# Stepwise swaps in an antibody Fv against an archaeal ubiquitin-like protein

The target was a ubiquitin-like domain-containing protein from unclassified Candidatus Micrarchaeota.

Target sequence (residues cited without a prefix): MSEFNIKVTQTTSGKEIILAVEGDYSVSSVLEVLAENLHLKDRFVLATKENKILNPDMTLEEAEIKENQELLLIPDPTGG

Starting Fv (heavy chain H: and light chain L:, each numbered sequentially): VH: EVKLVESGGDLVKPGGSLKLSCAASGFTIDEYTMSWVRQTPDKRLEWVATISYGEGDTYYPDSVKGRFTISRDNAKNTLYLQIDSLKSEDTAIYFCARDSLYSVMAYWGQGTSVTVSS VL: DIVMTQSPATLSVTPGDRVSLSCRASQTIHRDLHWYQQKSHESPRLLIKFASRLASGIPSRFSGSGSGSDFTLSINSVEPEDVGVYYCQNERYSSSTFGGGTKLEIK

Backbone model:
Amino acid sequence: MSEFNIKVTQTTSGKEIILAVEGDYSVSSVLEVLAENLHLKDRFVLATKENKILNPDMTLEEAEIKENQELLLIPDPTGG
Amino acid sequence: EVKLVESGGDLVKPGGSLKLSCAASGFTIDEYTMSWVRQTPDKRLEWVATISYGEGDTYYPDSVKGRFTISRDNAKNTLYLQIDSLKSEDTAIYFCARDSLYSVMAYWGQGTSVTVSS
Amino acid sequence: DIVMTQSPATLSVTPGDRVSLSCRASQTIHRDLHWYQQKSHESPRLLIKFASRLASGIPSRFSGSGSGSDFTLSINSVEPEDVGVYYCQNERYSSSTFGGGTKLEIK
């Protein structure tokens, strides 16, 4: 898998982060990196700009995430 | 600080039942997926039960399904494992573990020992 | 069901050696592979998450690599306190599978 960039916007702060990822990264692994880099203390999910929440067990390729795709990091609606 | 403390392990006879407890501190138990993992005398690790955060869906491997029941008491912040119809192969150290927010067992208790012997 | 196979079963080394422990999955698990260390009379401790990310508080002599079905845990210079058993694990919300372990011991 070749490396590509995605842009993630944390909706609670407006902060934007550009991540280098590969298509075989799981959504869970991306969330873990974001949680550490942003020092997250609450549960978050990744979603498309259309607010489609990504399944944590899918890879980015399986979720059809493309180079320079913009994603949202939003509070997990099930965890509060 | 996240802390998990198991208790309730005992020496029991085949066919008996046992309820294990895992007291959690430093977090609210229903906000995380929680699991039980056992270590048999040959040192192999075997996952035996999971309860998901929030709605509390439960999952078990086929080897224990129907005999093991995972549950939690949110008021006591405690995870449980009910083991029915005990068999000699259930002899193990039982650990509770909290998944991270993203499917990693980052926190483990010290374990409680169950011995099934005639 | 995914089977996780670890090799070797036992690895005897001298302090300072560079060592590598192997874990193979029976089908692709992409990068969803975690490594744990268990010292005598202790519970497992998370070392590496998602194949290559070092867990908090773990010394930098540990590293992980691989993706798909073949994974490696490396200890670049073994210390006496690294004695113990090392387990790989694939975890999903609905199931989890551990390898059989590799025992690391000092000659």
């Amino acid at each position: 898998m070749s490396e590509f960039n995605i842009k993630v916007t944390q909706t609670t702060s407006g902060k934007e982060i550009i991540l280098a990822v590969e298509g075989d990264y799981s959504v869970s692994s991306v969330l873990e990196v974001l949680a550490e880099n942003l020092h997250l203390k609450d549960r978050f999910v990744l979603a498309t700009k259309e607010n489609k929440i990504l399944n944590p067990d899918m890879t980015l390729e399986e979720a059809e995430i493309k180079e320079n795709q913009e994603l949202l990091l939003i509070p997990d609606p099930t965890g509060g | 600080e996240v802390k998990l403390v198991e208790s309730g392990g005992d020496l029991v006879k085949p066919g008996g039942s046992l309820k294990l407890s895992c007291a959690a501190s430093g977090f609210t138990i229903d906000e995380y997926t929680m699991s039980w993992v056992r270590q048999t005398p040959d040192k192999r690790l075997e996952w035996v039960a999971t309860i998901s955060y929030g709605e509390g869906d439960t999952y078990y491997p086929d080897s224990v399904k129907g005999r093991f029941t995972i549950s939690r008491d949110n008021a006591k912040n405690t995870l449980y494992l009910q083991i029915d119809s005990l068999k000699s192969e259930d002899t193990a150290i039982y650990f509770c573990a909290r998944d991270s927010l993203y499917s990693v067992m980052a926190y483990w208790g010290q374990g409680t020992s169950v011995t099934v012997s005639s | 069901d995914i089977v996780m196979t670890q090799s070797p079963a036992t690895l005897s080394v001298t302090p300072g050696d560079r060592v590598s422990l192997s874990c193979r999955a029976s089908q692709t698990i992409h990068r969803d592979l975690h490594w744990y260390q268990q010292k005598s009379h202790e519970s497992p401790r998370l070392l590496i998450k998602f194949a290559s990310r070092l867990a908090s508080g773990i010394p930098s002599r540990f590293s992980g690599s691989g993706s798909g079905s073949d994974f490696t845990l490396s200890i670049n210079s073994v210390e006496p306190e690294d004695v113990g058993v090392y387990y790989c694990q694939n975890e999903r919300y609905s199931s989890s599978t551990f390898g059989g372990g590799t025992k690391l011991e000092i000659k």

All structures were predicted, and the binding outcomes were computed from their interfaces rather than measured.

## 1. L:R31N

L:Arg31, in CDR-L1, lay against the target loop residues Asp24 and Tyr25. With L:R31N, predicted binding stayed put, and the starting design was retained. The asparagine stayed against Tyr25 and hydrogen-bonded to Ser29 and the Ser26 backbone, while L:His30 bonded to Asp24. These polar contacts may have offset the loss of a positive charge beside an acidic loop.

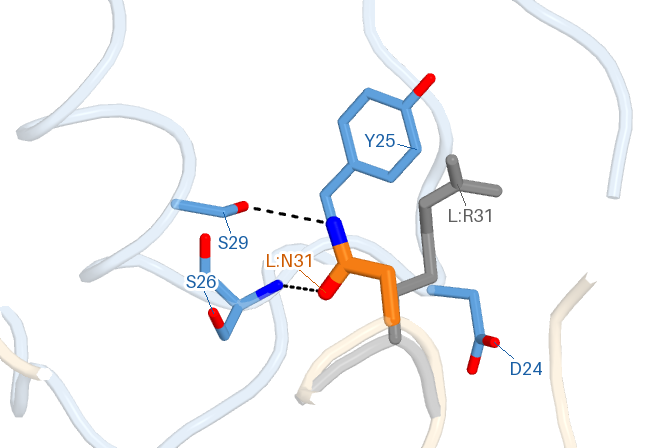
L:R31N with target Asp24, Tyr25, Ser26 and Ser29, showing the old side chain in gray, the new one in orange and target residues in blue. In every panel, a dashed line is a polar contact in that particular model; the text goes by what most predictions agree on, which may be fewer bonds.

## 2. H:Y53K

H:Tyr53, in CDR-H2, rested on the target's Arg43. H:Y53K greatly weakened predicted binding and was dropped. The variant could not be placed reliably on the target, so its contacts were unknown. An aromatic ring can stack against arginine, and lysine probably removed that support while bringing two positive charges together.

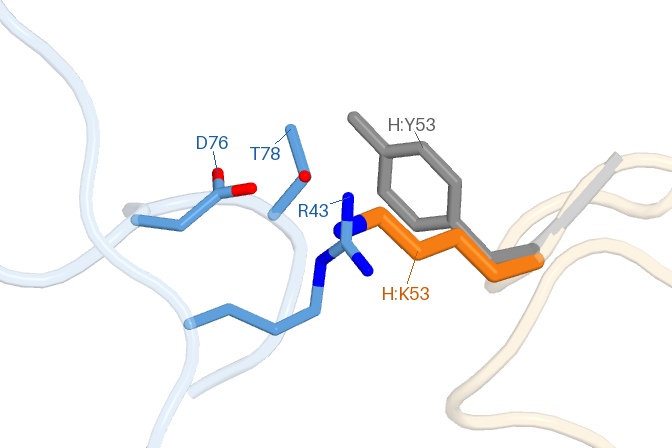
H:Y53K laid onto the earlier design's pose, with target Arg43, Asp76 and Thr78.

## 3. L:R53G

L:Arg53, in CDR-L2, touched Val33 and formed a salt bridge with Glu36, both in a target helix. L:R53G left the modelled interaction essentially alone and was not kept. Glycine made no consistent contact with the target. The salt bridge was apparently dispensable, perhaps because L:Lys49 already paired with Glu36 in the starting design.

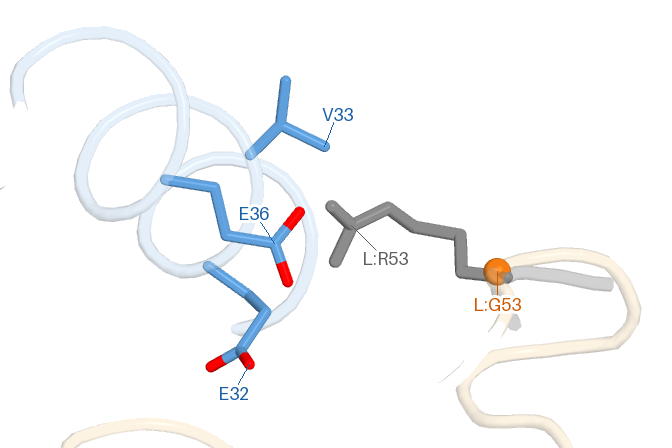
L:R53G with target Glu32, Val33 and Glu36.

## 4. L:Y93R

L:Tyr93, in CDR-L3, only grazed the target's Asp57. The affinity of the L:Y93R variant was estimated to be higher than that of the starting design, and it became the best design so far. The arginine made only faint contact with Pro56 and Asp57, so direct contacts did not explain the gain. A positive charge near this acidic surface may have helped at longer range.

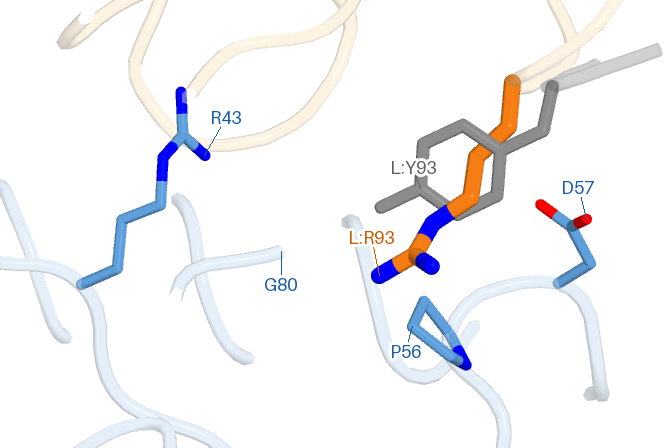
L:Y93R with target Arg43, Pro56, Asp57 and Gly80.

## 5. L:R53W

In the design now carrying L:Y93R, L:Arg53 still met Val33 and paired with Glu36. In silico, the affinity of the L:R53W variant was on par with the best design so far, and the swap was set aside. Tryptophan spread over Tyr25, Ser29 and Val33, but the salt bridge to Glu36 was gone, as was one between L:Arg31 and Asp24. The broader packing and the lost charge pairs may have cancelled.

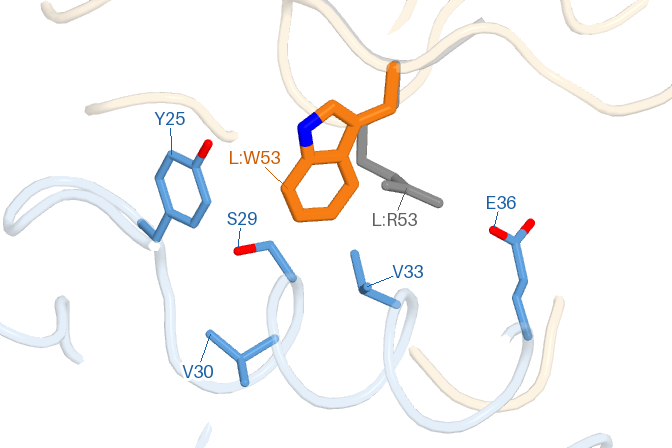
L:R53W with target Tyr25, Ser29, Val30, Val33 and Glu36.

## 6. L:R53L

The next swap placed leucine at the same position, where arginine spanned Val33 and Glu36. Predicted binding stayed about level with L:R53L, so arginine remained. Leucine kept only the contact with Val33, and H:Leu101 lost its packing against Arg43. In this background, the position seemed indifferent to side chains of very different size and charge.

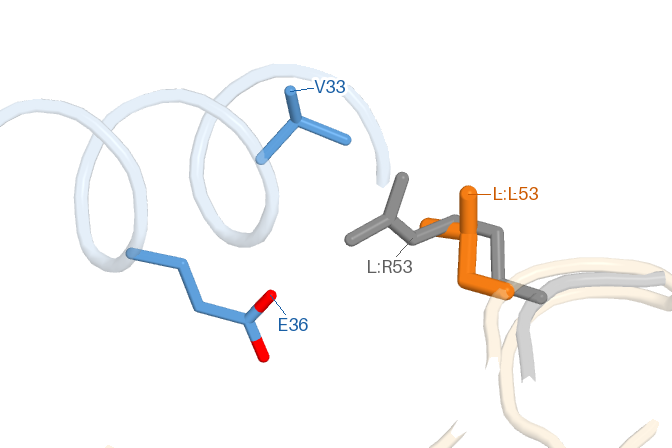
L:R53L with target Val33 and Glu36.

## 7. L:R92H

L:Arg92, in CDR-L3, had no persistent contact with the target. L:R92H had no appreciable effect on computed binding and was not adopted. Histidine did not engage the target either. The position probably lay just outside the interface at this stage, where a mostly neutral replacement cost little.

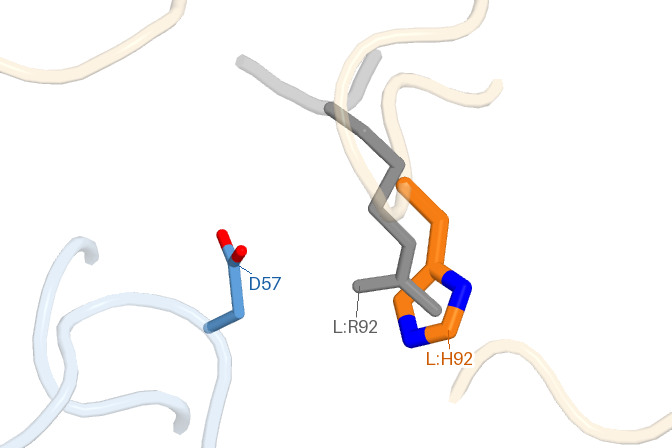
L:R92H with target Asp57.

## 8. H:Y102K

H:Tyr102, in CDR-H3, lay on the helix residues Leu31 and Ala35 and hydrogen-bonded to the backbone of Phe44. H:Y102K severely weakened the predicted interaction and was discarded. No dependable binding arrangement emerged for the variant. Tyrosine offered a ring for the nonpolar patch and a hydroxyl suited to backbone bonding, and a flexible, charged lysine was probably unable to fill both roles.

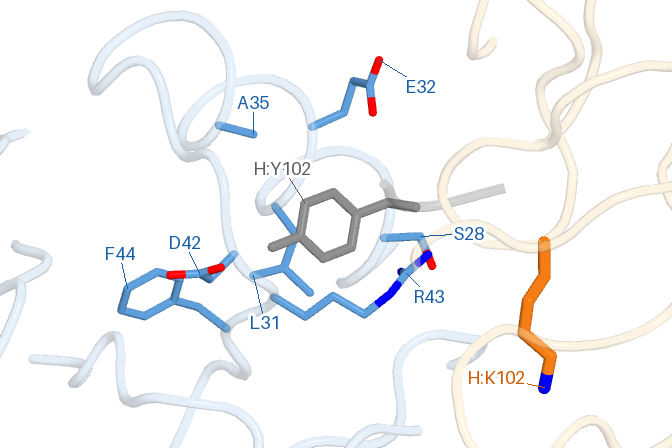
H:Y102K laid onto the earlier design's pose, with target Ser28, Leu31, Glu32, Ala35, Asp42, Arg43 and Phe44.

## 9. L:H30G

L:His30, in CDR-L1, rested against the target's Thr59. The affinity of the L:H30G variant was estimated to exceed that of the best design so far, and the swap was carried forward with L:Y93R. The glycine backbone hydrogen-bonded to Asp24, as did the nearby L:Thr28. H:Leu101 gained packing on Asp42, and L:Arg53 on Glu36.

Some contacts were given up: H:Ser100 lost a hydrogen bond to Glu32, and L:Arg31 lost its salt bridge with Glu22 and its packing on Asp24. Removing the side chain plausibly gave CDR-L1 the room or flexibility to present its backbone to Asp24.

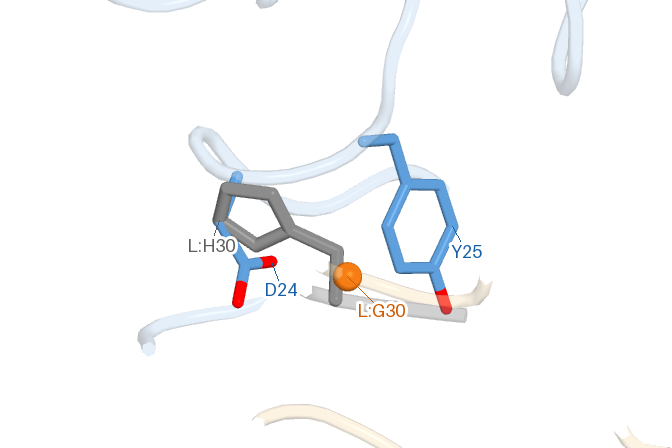
L:H30G with target Asp24 and Tyr25, the old binder laid onto the new pose.

## 10. L:G30F

This swap replaced L:Gly30, whose backbone was bonded to Asp24, with phenylalanine. In silico, affinity declined steeply relative to the best design so far, and glycine stayed. The ring lay on Asp24 and Thr59, but the backbone bond disappeared, along with the L:Thr28 bond to Asp24 and the packing of H:Leu101 on Asp42. The surrounding contacts largely reverted to those seen with histidine. Bulk here apparently displaced a favorable polar arrangement, and a nonpolar ring was a poor partner for aspartate.

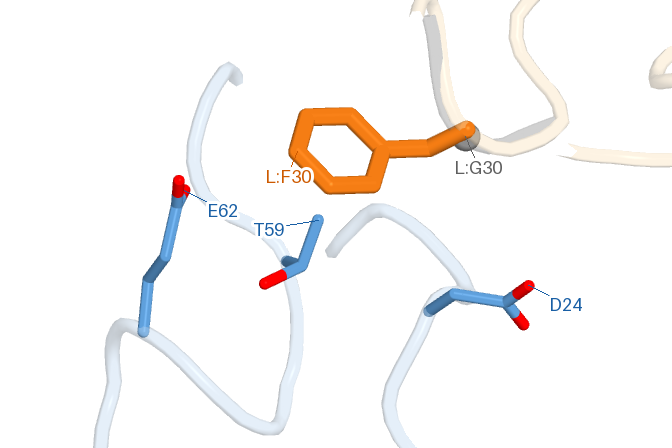
L:G30F with target Asp24, Thr59 and Glu62, the old binder laid onto the new pose.

## 11. H:L101K

H:Leu101, in CDR-H3, packed against Asp42 and Arg43 and bonded to Arg43 through its own backbone. Predicted binding went down with H:L101K, which was not retained. Lysine found no lasting contact, H:Tyr102 came away from Ala35, and L:Arg53 lost its salt bridge with Glu36, although L:Arg92 gained one with Asp24. Despite the nearby Asp42, the site seemed to prefer nonpolar packing, possibly because Arg43 repelled an added positive charge.

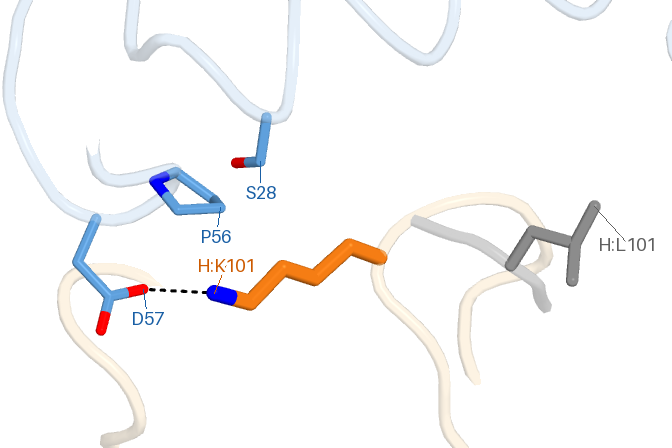
H:L101K with target Ser28, Pro56 and Asp57, the old binder laid onto the new pose.

## 12. L:G30R

Arginine was next substituted for L:Gly30, the backbone partner of Asp24. L:G30R weakened modelled binding and was dropped. The binder shifted on the target, and the arginine touched Thr59, bonded to the Asp57 backbone and formed a salt bridge with Glu62. Both L:Thr28 and position 30, however, lost their bonds to Asp24. Histidine, phenylalanine and arginine all reached Thr59 and all fared worse than glycine, suggesting that the fit of the loop mattered more than added side-chain contacts.

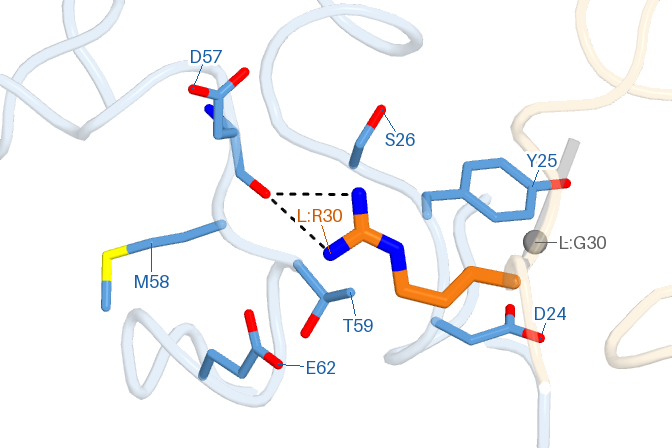
L:G30R with target Asp24, Tyr25, Ser26, Asp57, Met58, Thr59 and Glu62.

## 13. L:I29Y

L:Ile29, in CDR-L1, made only marginal contact with Asp24. L:I29Y weakened the computed interaction, so isoleucine was kept. Tyrosine merely brushed Asp57. L:Arg31 gained salt bridges with Glu22 and Asp24, but the L:Thr28 bond to Asp24 and the packing of H:Leu101 on Asp42 were lost. This position commonly points inward to support CDR-L1, so the larger ring may have reshaped the loop.

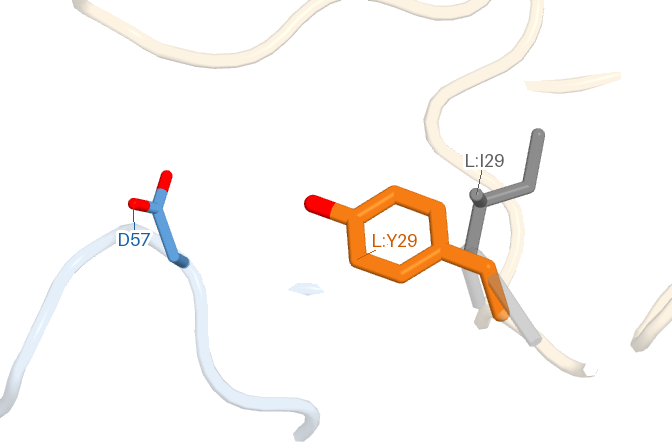
L:I29Y with target Asp57, the old binder laid onto the new pose.

## 14. H:Y53A

By this step, H:Tyr53 lay against Arg43 and Gly80 and hydrogen-bonded to Asp76. The affinity of the H:Y53A variant was estimated to be lower than that of the best design so far, and tyrosine was retained. Alanine still touched Arg43 but lost the other two partners, the binder moved, and L:Thr28 let go of Asp24. Together with step 2, this suggested that the tyrosine side chain was useful in itself, and that truncating it was less harmful than placing a positive charge there.

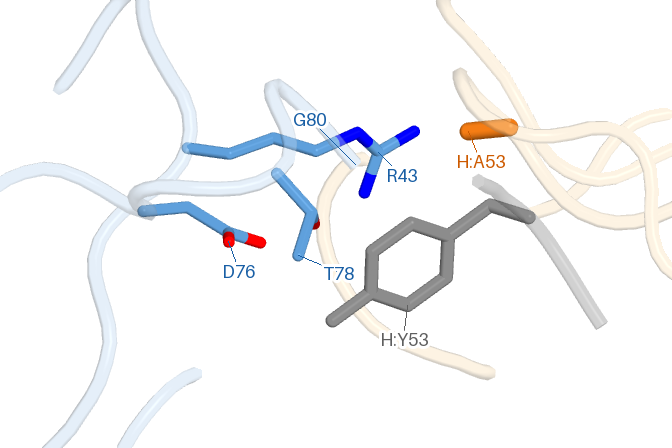
H:Y53A with target Arg43, Asp76, Thr78 and Gly80.

## 15. L:R53L

The swap from step 6 was repeated in the design that now included L:Gly30. Here L:Arg53 both packed against Glu36 and paired with its charge, but no longer lay on Val33. In silico, the affinity of the L:R53L variant improved over the best design so far, and the swap was carried forward. Leucine settled on Glu32 and Val33, while L:Lys49 gained packing on Glu36 and L:Arg31 on Ser29.

Leucine probably suited the nonpolar face of Val33 and left Glu36 to the lysine. Because L:H30G was the only difference from step 6, the predicted benefit appeared to depend on that earlier swap.

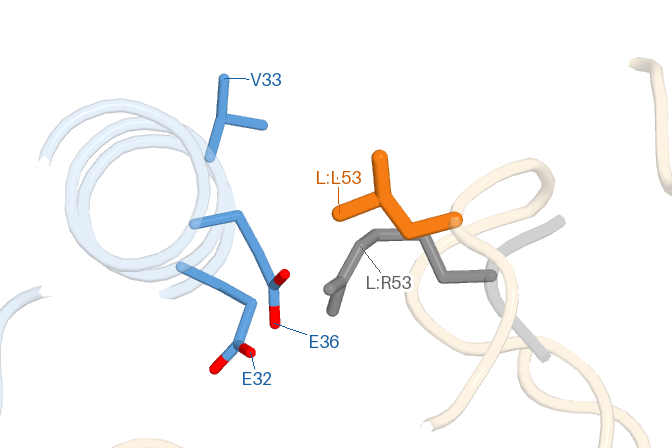
L:R53L with target Glu32, Val33 and Glu36.

## 16. L:R92D

L:Arg92 now hydrogen-bonded to the backbone of Asp24. Predicted binding fell sharply with L:R92D, and arginine stayed. The aspartate only skimmed Asp57, and L:Arg93 exchanged its salt bridge with Glu62 for one with Asp57. Histidine had been tolerated before this position engaged the target. Aspartate both removed the newer bond and put a negative charge beside acidic loops, so repulsion probably contributed to the loss.

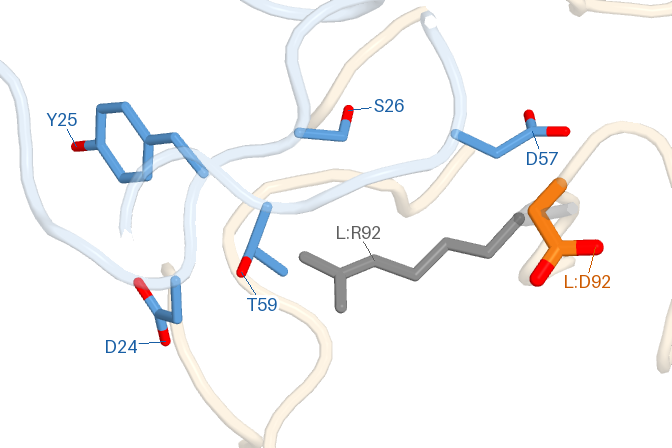
L:R92D with target Asp24, Tyr25, Ser26, Asp57 and Thr59.

## 17. H:S100L

H:Ser100, in CDR-H3, was in slight contact with Glu32. H:S100L weakened predicted binding and was not adopted. Leucine lay against Glu32, the H:Tyr102 backbone bonded to that residue, and H:Leu101 moved from Asp42 to Leu40. L:Lys49 lost its packing on Glu32, and L:Arg31 lost its packing on Ser29. The larger, nonpolar side chain may have crowded a glutamate already well served by the light chain.

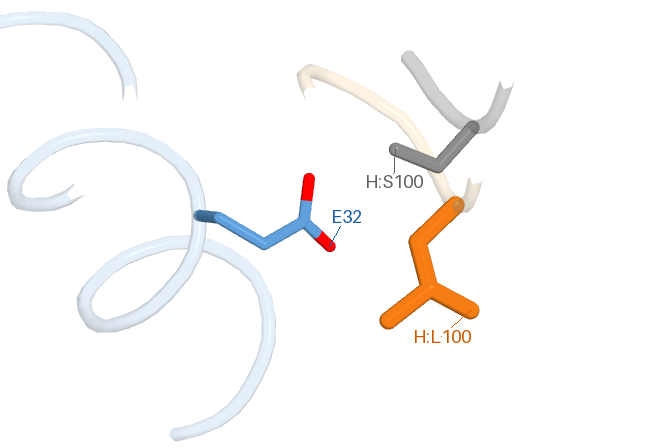
H:S100L with target Glu32.

## Final design and target preferences

The best design overall came from step 15 and carried L:H30G+L:R53L+L:Y93R. It was predicted to bind far better than the starting Fv, and its interface was modelled with confidence.

Final Fv: VH: EVKLVESGGDLVKPGGSLKLSCAASGFTIDEYTMSWVRQTPDKRLEWVATISYGEGDTYYPDSVKGRFTISRDNAKNTLYLQIDSLKSEDTAIYFCARDSLYSVMAYWGQGTSVTVSS VL: DIVMTQSPATLSVTPGDRVSLSCRASQTIGRDLHWYQQKSHESPRLLIKFASLLASGIPSRFSGSGSGSDFTLSINSVEPEDVGVYYCQNERRSSSTFGGGTKLEIK

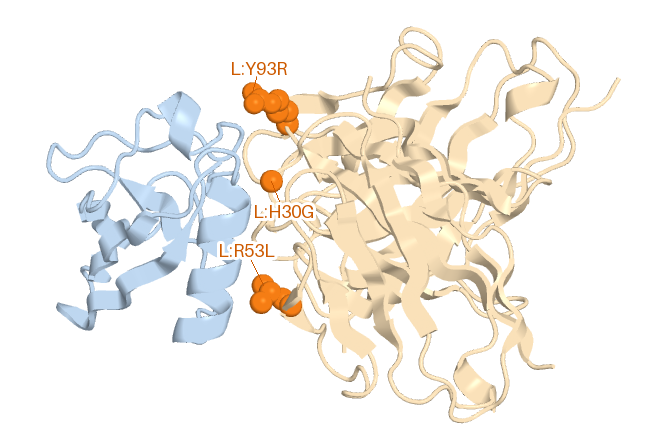
The final complex, with the target in pale blue, the binder in pale orange and the side chains that differ from the start as orange spheres.

On the heavy chain, the predictions favored tyrosine at H:102 over Leu31 and Ala35, with a bond to the Phe44 backbone. They also favored tyrosine at H:53 and leucine at H:101 against Arg43, and a small serine at H:100 beside Glu32.

On the light chain, they favored glycine at L:30 and isoleucine at L:29, which accompanied the L:Thr28 bond to Asp24. Arginines at L:92 and L:93 suited the acidic surface of Asp24, Asp57 and Glu62. Leucine at L:53 suited Val33 once L:Gly30 was present, whereas L:31 accepted arginine or asparagine in the starting design. L:Asp32 bonded to Ser26, L:Lys49 paired with Glu32 and Glu36, and L:Phe50 lay on Ser29 and Glu32, although none of these three was varied.

The predictions disfavored lysine at H:53, H:101 and H:102, truncation of H:Tyr53, added bulk at L:29, L:30 or H:100, and a negative charge at L:92. Overall, they favored aromatic and nonpolar packing around Arg43 and the helix, a compact CDR-L1 beside Asp24, and positive charge on CDR-L3.